Swaps in a minibinder against a CBS domain-containing protein

The target is a CBS domain-containing protein from Rhodocyclales.

Target sequence: MPDRPVEKVIEKKPFVMVPSDLSVCDAACRLKEQRDEGAVLVVEKGILVGICTERDIVFKVVATGCDPAATQVAEIMTAEPVTITADKPFAHALHMMFEGGFRHVPVVNDAGEPIGLVSARDALGLDVLHFEEDLLLREGLSEVM

Starting binder: HHHYHFNFESPEEEREYLEFKRRIEAAGSDEEVKAVLKEFKSNLADDDFVWLAAMTLYVLSVEGNPESYRRLVRMTKEVQ

Structure prediction before any mutation:
Amino acid sequence: MPDRPVEKVIEKKPFVMVPSDLSVCDAACRLKEQRDEGAVLVVEKGILVGICTERDIVFKVVATGCDPAATQVAEIMTAEPVTITADKPFAHALHMMFEGGFRHVPVVNDAGEPIGLVSARDALGLDVLHFEEDLLLREGLSEVM
Amino acid sequence: HHHYHFNFESPEEEREYLEFKRRIEAAGSDEEVKAVLKEFKSNLADDDFVWLAAMTLYVLSVEGNPESYRRLVRMTKEVQ
Repeated sequence: MPDRPVEKVIEKKPFVMVPSDLSVCDAACRLKEQRDEGAVLVVEKGILVGICTERDIVFKVVATGCDPAATQVAEIMTAEPVTITADKPFAHALHMMFEGGFRHVPVVNDAGEPIGLVSARDALGLDVLHFEEDLLLREGLSEVM
Repeated sequence: HHHYHFNFESPEEEREYLEFKRRIEAAGSDEEVKAVLKEFKSNLADDDFVWLAAMTLYVLSVEGNPESYRRLVRMTKEVQ
């Protein structure tokens, strides 16, 4: 049985998109309003161009003494981030996060438009029982073989 | 030993992951796992704890460690 697809993880999960010229201050306000994810997707003309995380703001703006009102998200974002499509297994997104050392993966369609965001938290909160069920099915198949 | 090549931000992060995983694997009961989770959760920022737990769940599922995996799944649900 295949792993749970990214589609099911993002199905009812809101995410935040911002323009590249939005100030870091305003991006922080958007993150405060959408407390669940800790990242905003940066778009230009509907196409994903970057991701900016709470950690980026802390480390690249606050810790460096930059003015959040005078700094644009495009200046501190991760440009051209690694992405995934909705048909891929969620476990694949987790592997990408751990291998790459990032905690969020934008989900895009074939045109490069953002349709969601997955994070390491989704491994814990969404479907712990479904993740366990996938493991149990693998064990059952292994025992038969 | 199977080692996954994960990109840790620091040697401290890697040591913390390896210690967390070791303690989860050594735990013989749900209560022991829950105690490990409470200890790490109290000492880490929430996002760091979540990342640590998620990484460990993924690795246990790939390595085929069903007892440790099942305990961790159950107890992360309780401490969220």

Nothing here is measured at the bench; all structures and effects on binding are computed predictions.

The first step swaps V to Y at position 50 of the binder, where the valine in helix 3 lies against target R121 and L124. The variant is predicted to underperform the starting design, which is kept. Y50 touches the same pair, but binder D46 loses its salt bridge to R121 and binder N7 loses target G100. The larger ring may disturb how the binder sits.

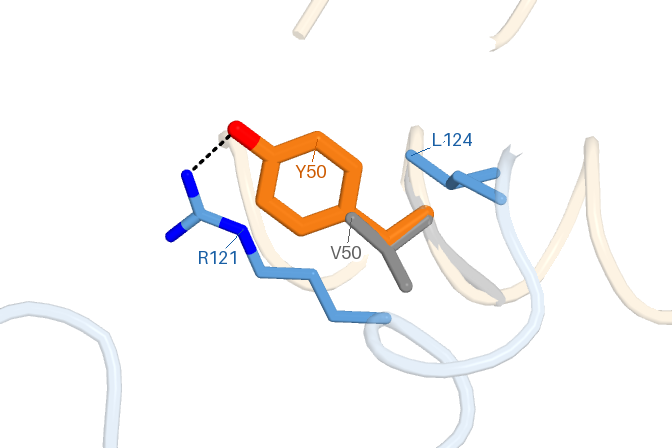
V to Y at position 50 beside target R121 and L124, with the old binder overlaid on the new pose, the old side chain gray, the new one orange and target residues blue. Each close-up shows one of several predicted models, with close polar atoms joined by dashes; the text goes by what most predictions agree on, which may be fewer bonds.

Next comes N to K at position 7. This loop asparagine rests on target G100 and G101, hydrogen-bonds to the G100 backbone, and makes a backbone-to-backbone bond with F98. Against the starting design, the variant wins on predicted affinity and is carried forward. K7 keeps all but the G100 hydrogen bond, and binder Y69 gains one to the target V128 backbone. A positive charge near target E99 may help, though no salt bridge appears.

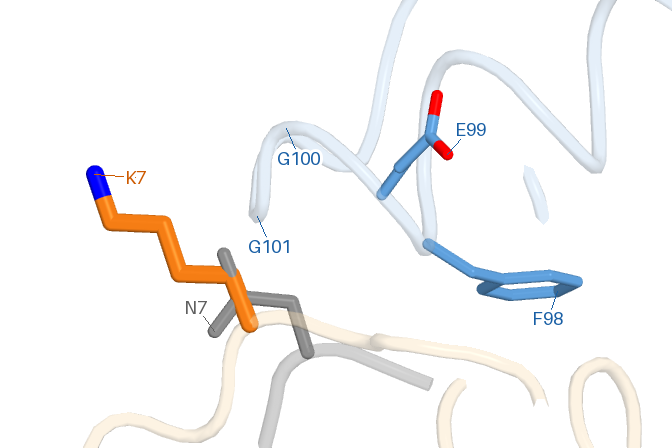
N to K at position 7, with target F98, E99, G100 and G101.

The next step pairs M to F at position 55 with Y to S at position 69. M55 touches target F98, while Y69, in helix 4, touches D127 and bonds to V128. Predicted affinity sinks far below the best design so far, so both swaps are dropped. F55 still meets F98, but S69 has no steady contact, and binder D47 loses its backbone bond to target R103. Either swap could be responsible.

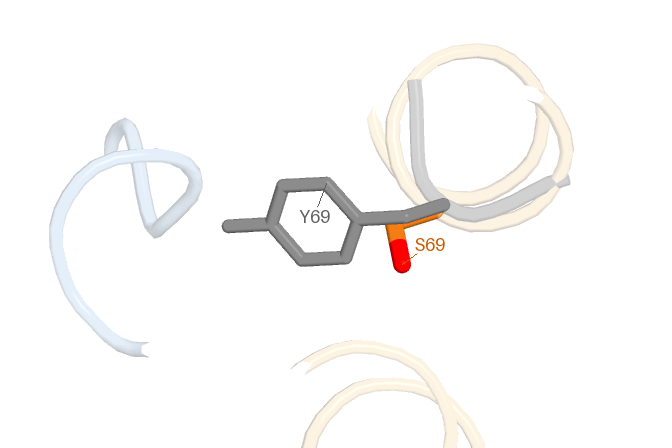
Y to S at position 69, with the old binder overlaid on the new pose and no target residue near enough to draw.

Three loop swaps go in together: H to Y at position 5, F to Y at position 6 and K to E at position 7. H5 grazes target E99, F6 leans on F98, and K7 holds F98, G100 and G101. Were the binder to adopt them, the expected result would be weaker binding, so they are set aside. Y5 brushes F98 and Y6 touches F98 and G101, but E7 lets go of the target. The lost backbone bond is a plausible cause, though no swap is isolated.

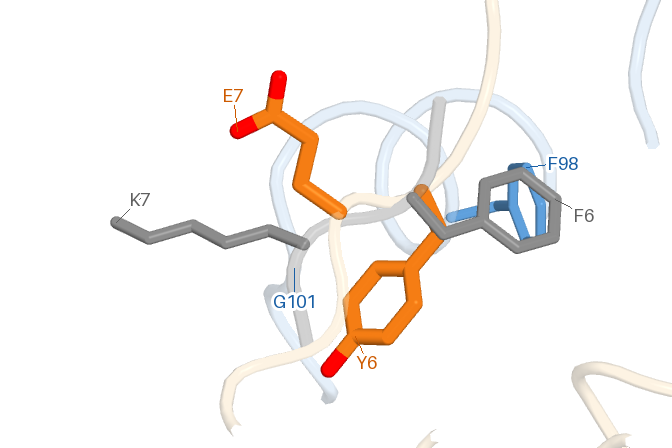
F to Y at position 6 and K to E at position 7 beside target F98 and G101, with the old binder overlaid on the new pose.

W to L at position 51 replaces a helix 3 ring that touches target M97, F98, F102, R103 and A120. Predicted affinity declines, and W51 stays. L51 trades F102 for L94 and the pose shifts: binder Y4 reaches target H95, while F6 and K7 lose their hold on F98. The branched side chain may fit only at the loop's expense.

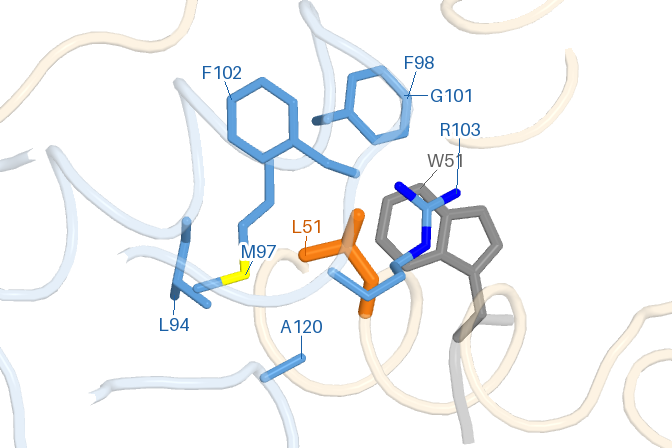
W to L at position 51, with target L94, M97, F98, G101, F102, R103 and A120.

S to E at position 61 changes a serine that only skims target L129. The variant matches the best design so far in the prediction and is not adopted. E61 touches target M1 and bonds to its backbone, while binder Y58 loses A91 and Y69 loses its V128 bond. Gains and losses may cancel.

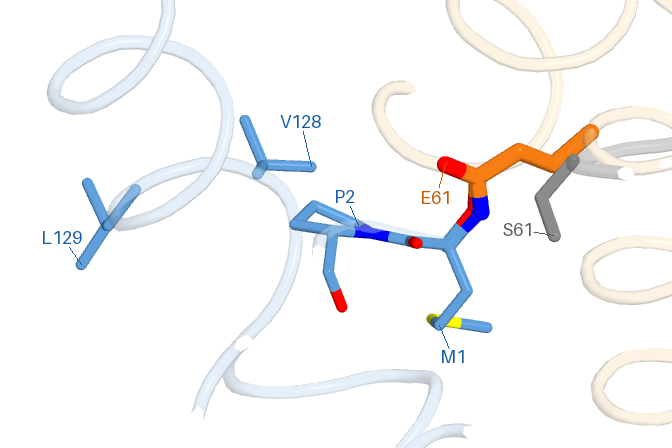
S to E at position 61, with target M1, P2, V128 and L129.

W to D at position 51 puts an acid where the ring meets target F98 and its neighbors. Against the best design so far, it loses on predicted affinity and is dropped. D51 touches only R103, forming a salt bridge, while binder E13 and D47 lose bonds to R103 and D48 loses its bridge to R55. Another acid apparently cannot replace the nonpolar packing.

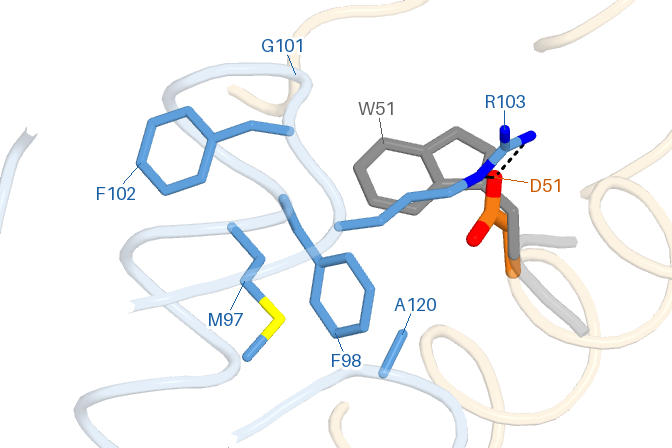
W to D at position 51, with target M97, F98, G101, F102, R103 and A120.

The next step combines D to M at position 46, Y to Q at position 58 and Y to R at position 69. D46 bridges to target R121, Y58 covers A91, L94, H95 and F98 and hydrogen-bonds to H95, and Y69 meets D127 and V128. Computed affinity falls far below the best design so far, and none is kept. The binder cannot be placed reliably, so new contacts are unknown. Removing three points of attachment at once is probably too much.

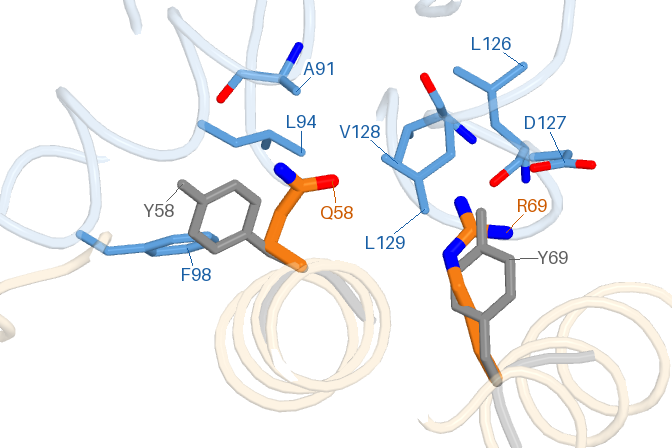
Y to Q at position 58 and Y to R at position 69, overlaid on the earlier design's pose, with target A91, L94, F98 and L126 to L129.

Another step takes K to G at position 7, D to N at position 46 and K to I at position 77. The old residues meet the target's F98 to G101 stretch, R121 and G125, respectively. Adopting them is predicted to weaken binding, so they are dropped. G7 keeps only its backbone bond, N46 just grazes R121, and I77 touches L129. Binder D47 loses its R103 bridge and nears the like-charged target E54. Poorer charge pairing may contribute.

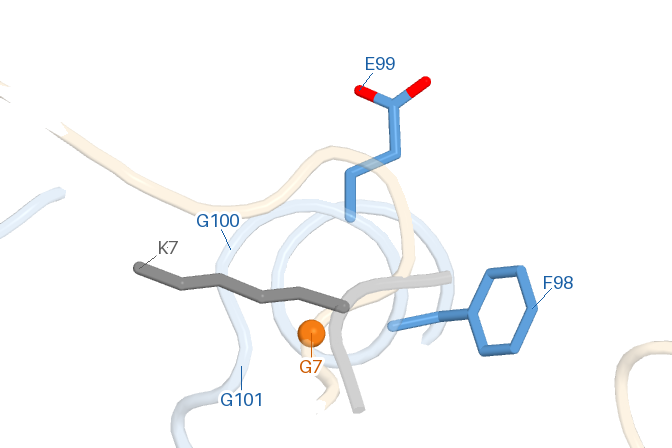
K to G at position 7, with target F98, E99, G100 and G101.

K to L at position 7 removes the charge from the residue lying on target G100 and G101. Predicted affinity declines, and K7 stays. L7 makes the same contacts, though binder Y69 loses its V128 bond. Local packing does not explain the drop, which suggests that the charge matters.

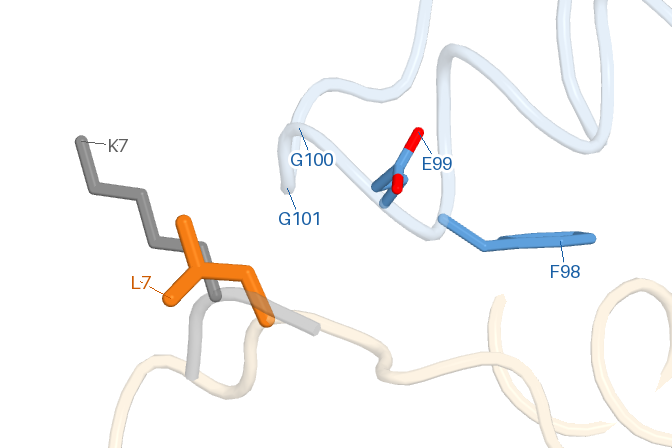
K to L at position 7, with target F98, E99, G100 and G101.

Y to V at position 69 replaces the ring that meets target D127 and V128. The variant is predicted to underperform the best design so far and is not kept. V69 touches F131 instead, and binder E13 loses its bridge to target R103. Valine may lack the tyrosine's reach and hydrogen bonding.

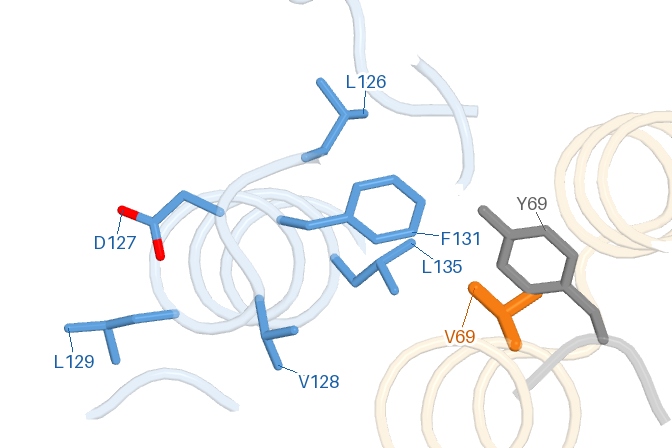
Y to V at position 69, with target L126 to L129, F131 and L135.

The next swaps are D to W at position 47, V to E at position 50 and K to E at position 77. D47 pairs with target R103, V50 touches A120, R121 and L124, and K77 touches G125. The variant ties on predicted affinity, leaving the best design so far unchanged. W47 gives up the salt bridge but keeps the backbone bond and lies on target E54, R55 and V58. E50 takes over the R121 bridge from binder D46, and E77 grazes target L126. These exchanges seem to balance.

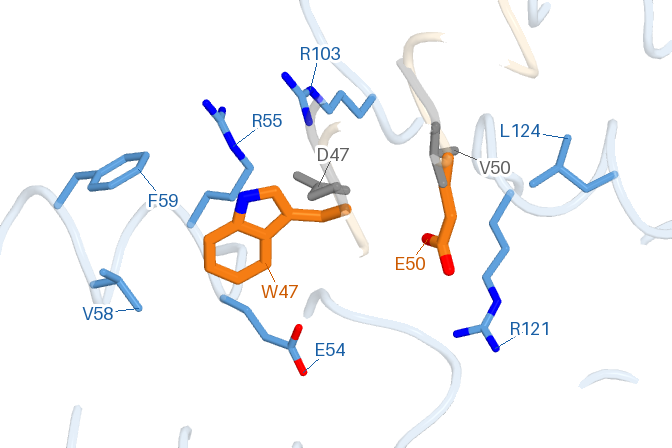
D to W at position 47 and V to E at position 50, with target E54, R55, V58, F59, R103, R121 and L124.

K to E at position 7, now alone, reverses the charge on the residue bonded to target F98. Predicted affinity sinks far below the best design so far, and K7 stays. The backbone bond moves to target E99, and the G101 contact goes. Repulsion from E99 may displace the loop, which would fit lysine's advantage over both asparagine and leucine.

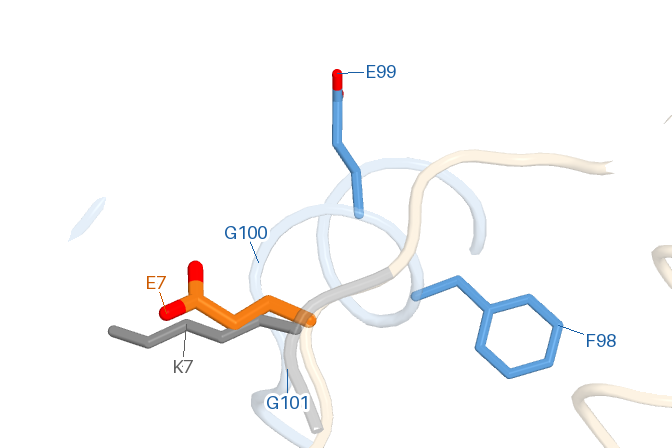
K to E at position 7, with target F98, E99, G100 and G101.

The next step makes H to N at position 5, V to A at position 73 and K to Q at position 77. H5 grazes target E99, V73 touches G125 and L126, and K77 touches G125. With these, the expected result is improved binding, and all three are carried forward. N5 still grazes E99, A73 meets F131, and Q77 skims L124, G125 and V128. Binder A53 gains target L124, R70 gains F131, and Y69 gains M1 while losing its V128 bond. Helix 4 may settle more comfortably, but no single swap can be credited.

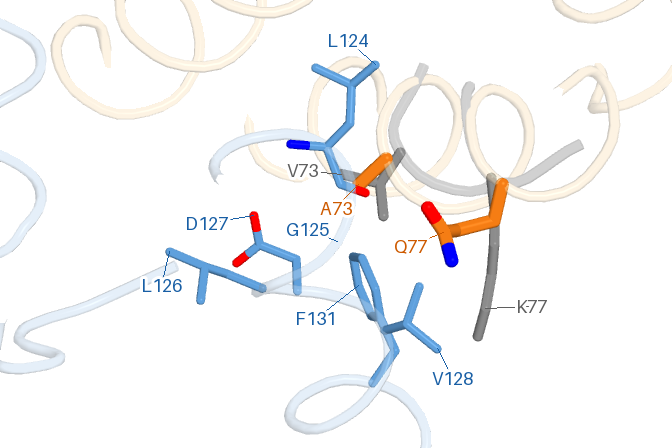
V to A at position 73 and K to Q at position 77, with target L124 to V128 and F131.

V to I at position 36 comes with W to M at position 51. V36, in helix 2, has no steady target contact, while W51 spans M97, F98, F102, R103 and A120. Predicted affinity improves, and both are kept. I36 stays off the target, and M51 touches only F98 and R103, but binder V50 gains target A120 and A54 gains F98. Flexible, unbranched methionine may let helix 3 sit closer where leucine and aspartate do not, although I36 could also help from within the binder.

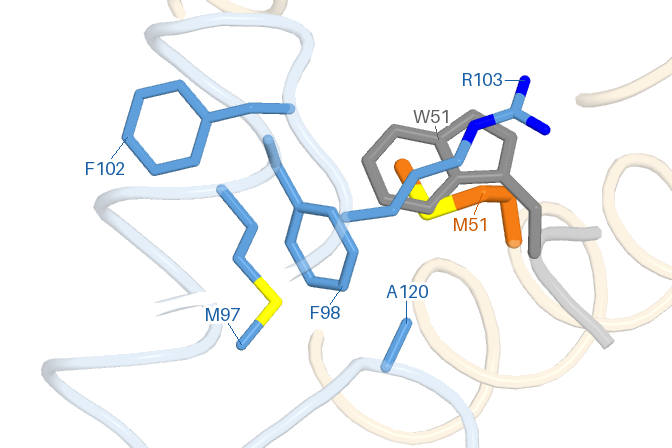
W to M at position 51, with target M97, F98, F102, R103 and A120.

K to R at position 7 is paired with M to F at position 55; both old residues contact target F98. The variant is predicted to underperform the best design so far by a wide margin and is dropped. R7 keeps the backbone bond and adds one to G100, and F55 still touches F98, so the contacts leave the loss unexplained. F55 appears in two large drops, making its bulk a suspect, but neither isolates it.

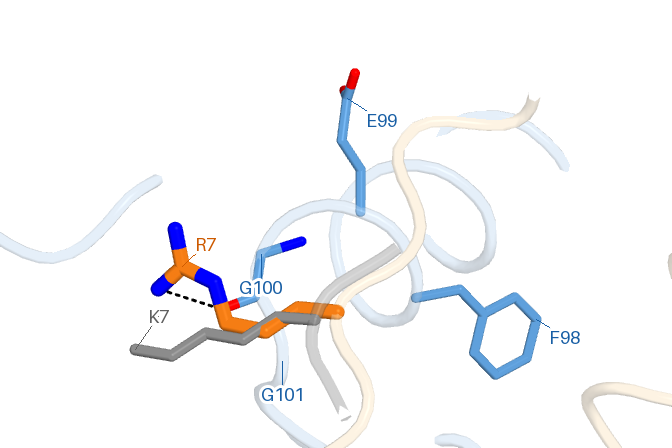
K to R at position 7, with target F98, E99, G100 and G101.

S to F at position 61 replaces a serine that now touches target M1 and bonds to its backbone. The variant ties on predicted affinity, and S61 stays. F61 lies on target P2 and D3 instead. With glutamate also neutral, this site seems tolerant.

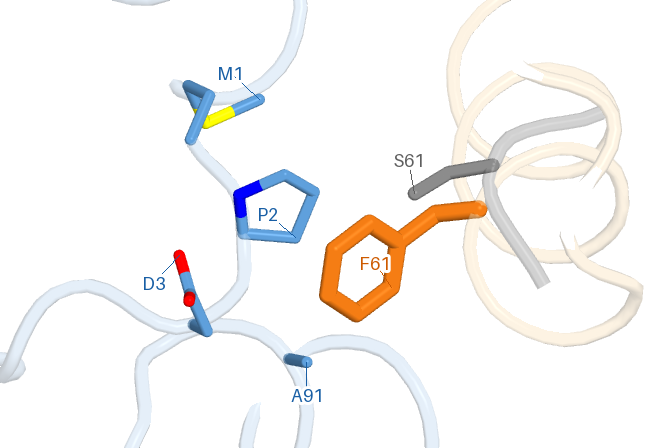
S to F at position 61, with target M1, P2, D3 and A91.

G to K at position 28 changes a loop residue with no steady target contact. Predicted affinity stays about level with the best design so far, and G28 stays. K28 makes no steady contact either, which probably explains the result.

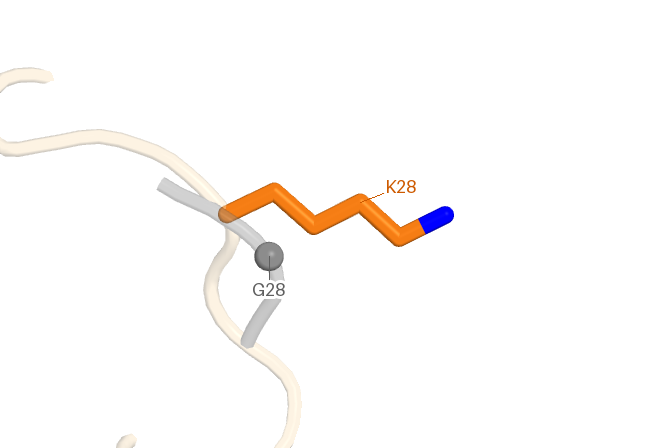
G to K at position 28, with no target residue near enough to draw.

The best design overall carries N5, K7, I36, M51, A73 and Q77. It is predicted to bind far better than the start, with a confidently modelled interface.

Final binder: HHHYNFKFESPEEEREYLEFKRRIEAAGSDEEVKAILKEFKSNLADDDFVMLAAMTLYVLSVEGNPESYRRLARMTQEVQ

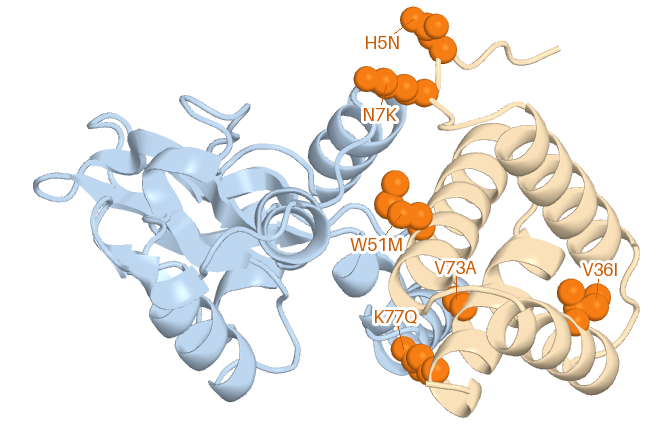
The final complex, with the target pale blue, the binder pale orange and the side chains that differ from the start as orange spheres.

The predictions favor a binder that surrounds target F98 with nonpolar side chains, here F6, M51, A54 and M55, and a Y58 that also hydrogen-bonds to target H95. Position 7 bonds to the F98 backbone and does best as lysine. Acids at binder positions 9, 46, 47 and 48 meet target R55, R103 and R121, though some rearrangement is tolerated. Small nonpolar V50 and A53 cover target A120, R121 and L124. In helix 4, tyrosine is preferred at 69, and A73 with Q77 belongs to a favorable set. Positions 28 and 61 look permissive.

The predictions argue against glutamate or leucine at 7, aspartate or leucine at 51, tyrosine at 50 and valine at 69. Less certainly, they disfavor phenylalanine at 55, and they warn against replacing D46, Y58 and Y69 together.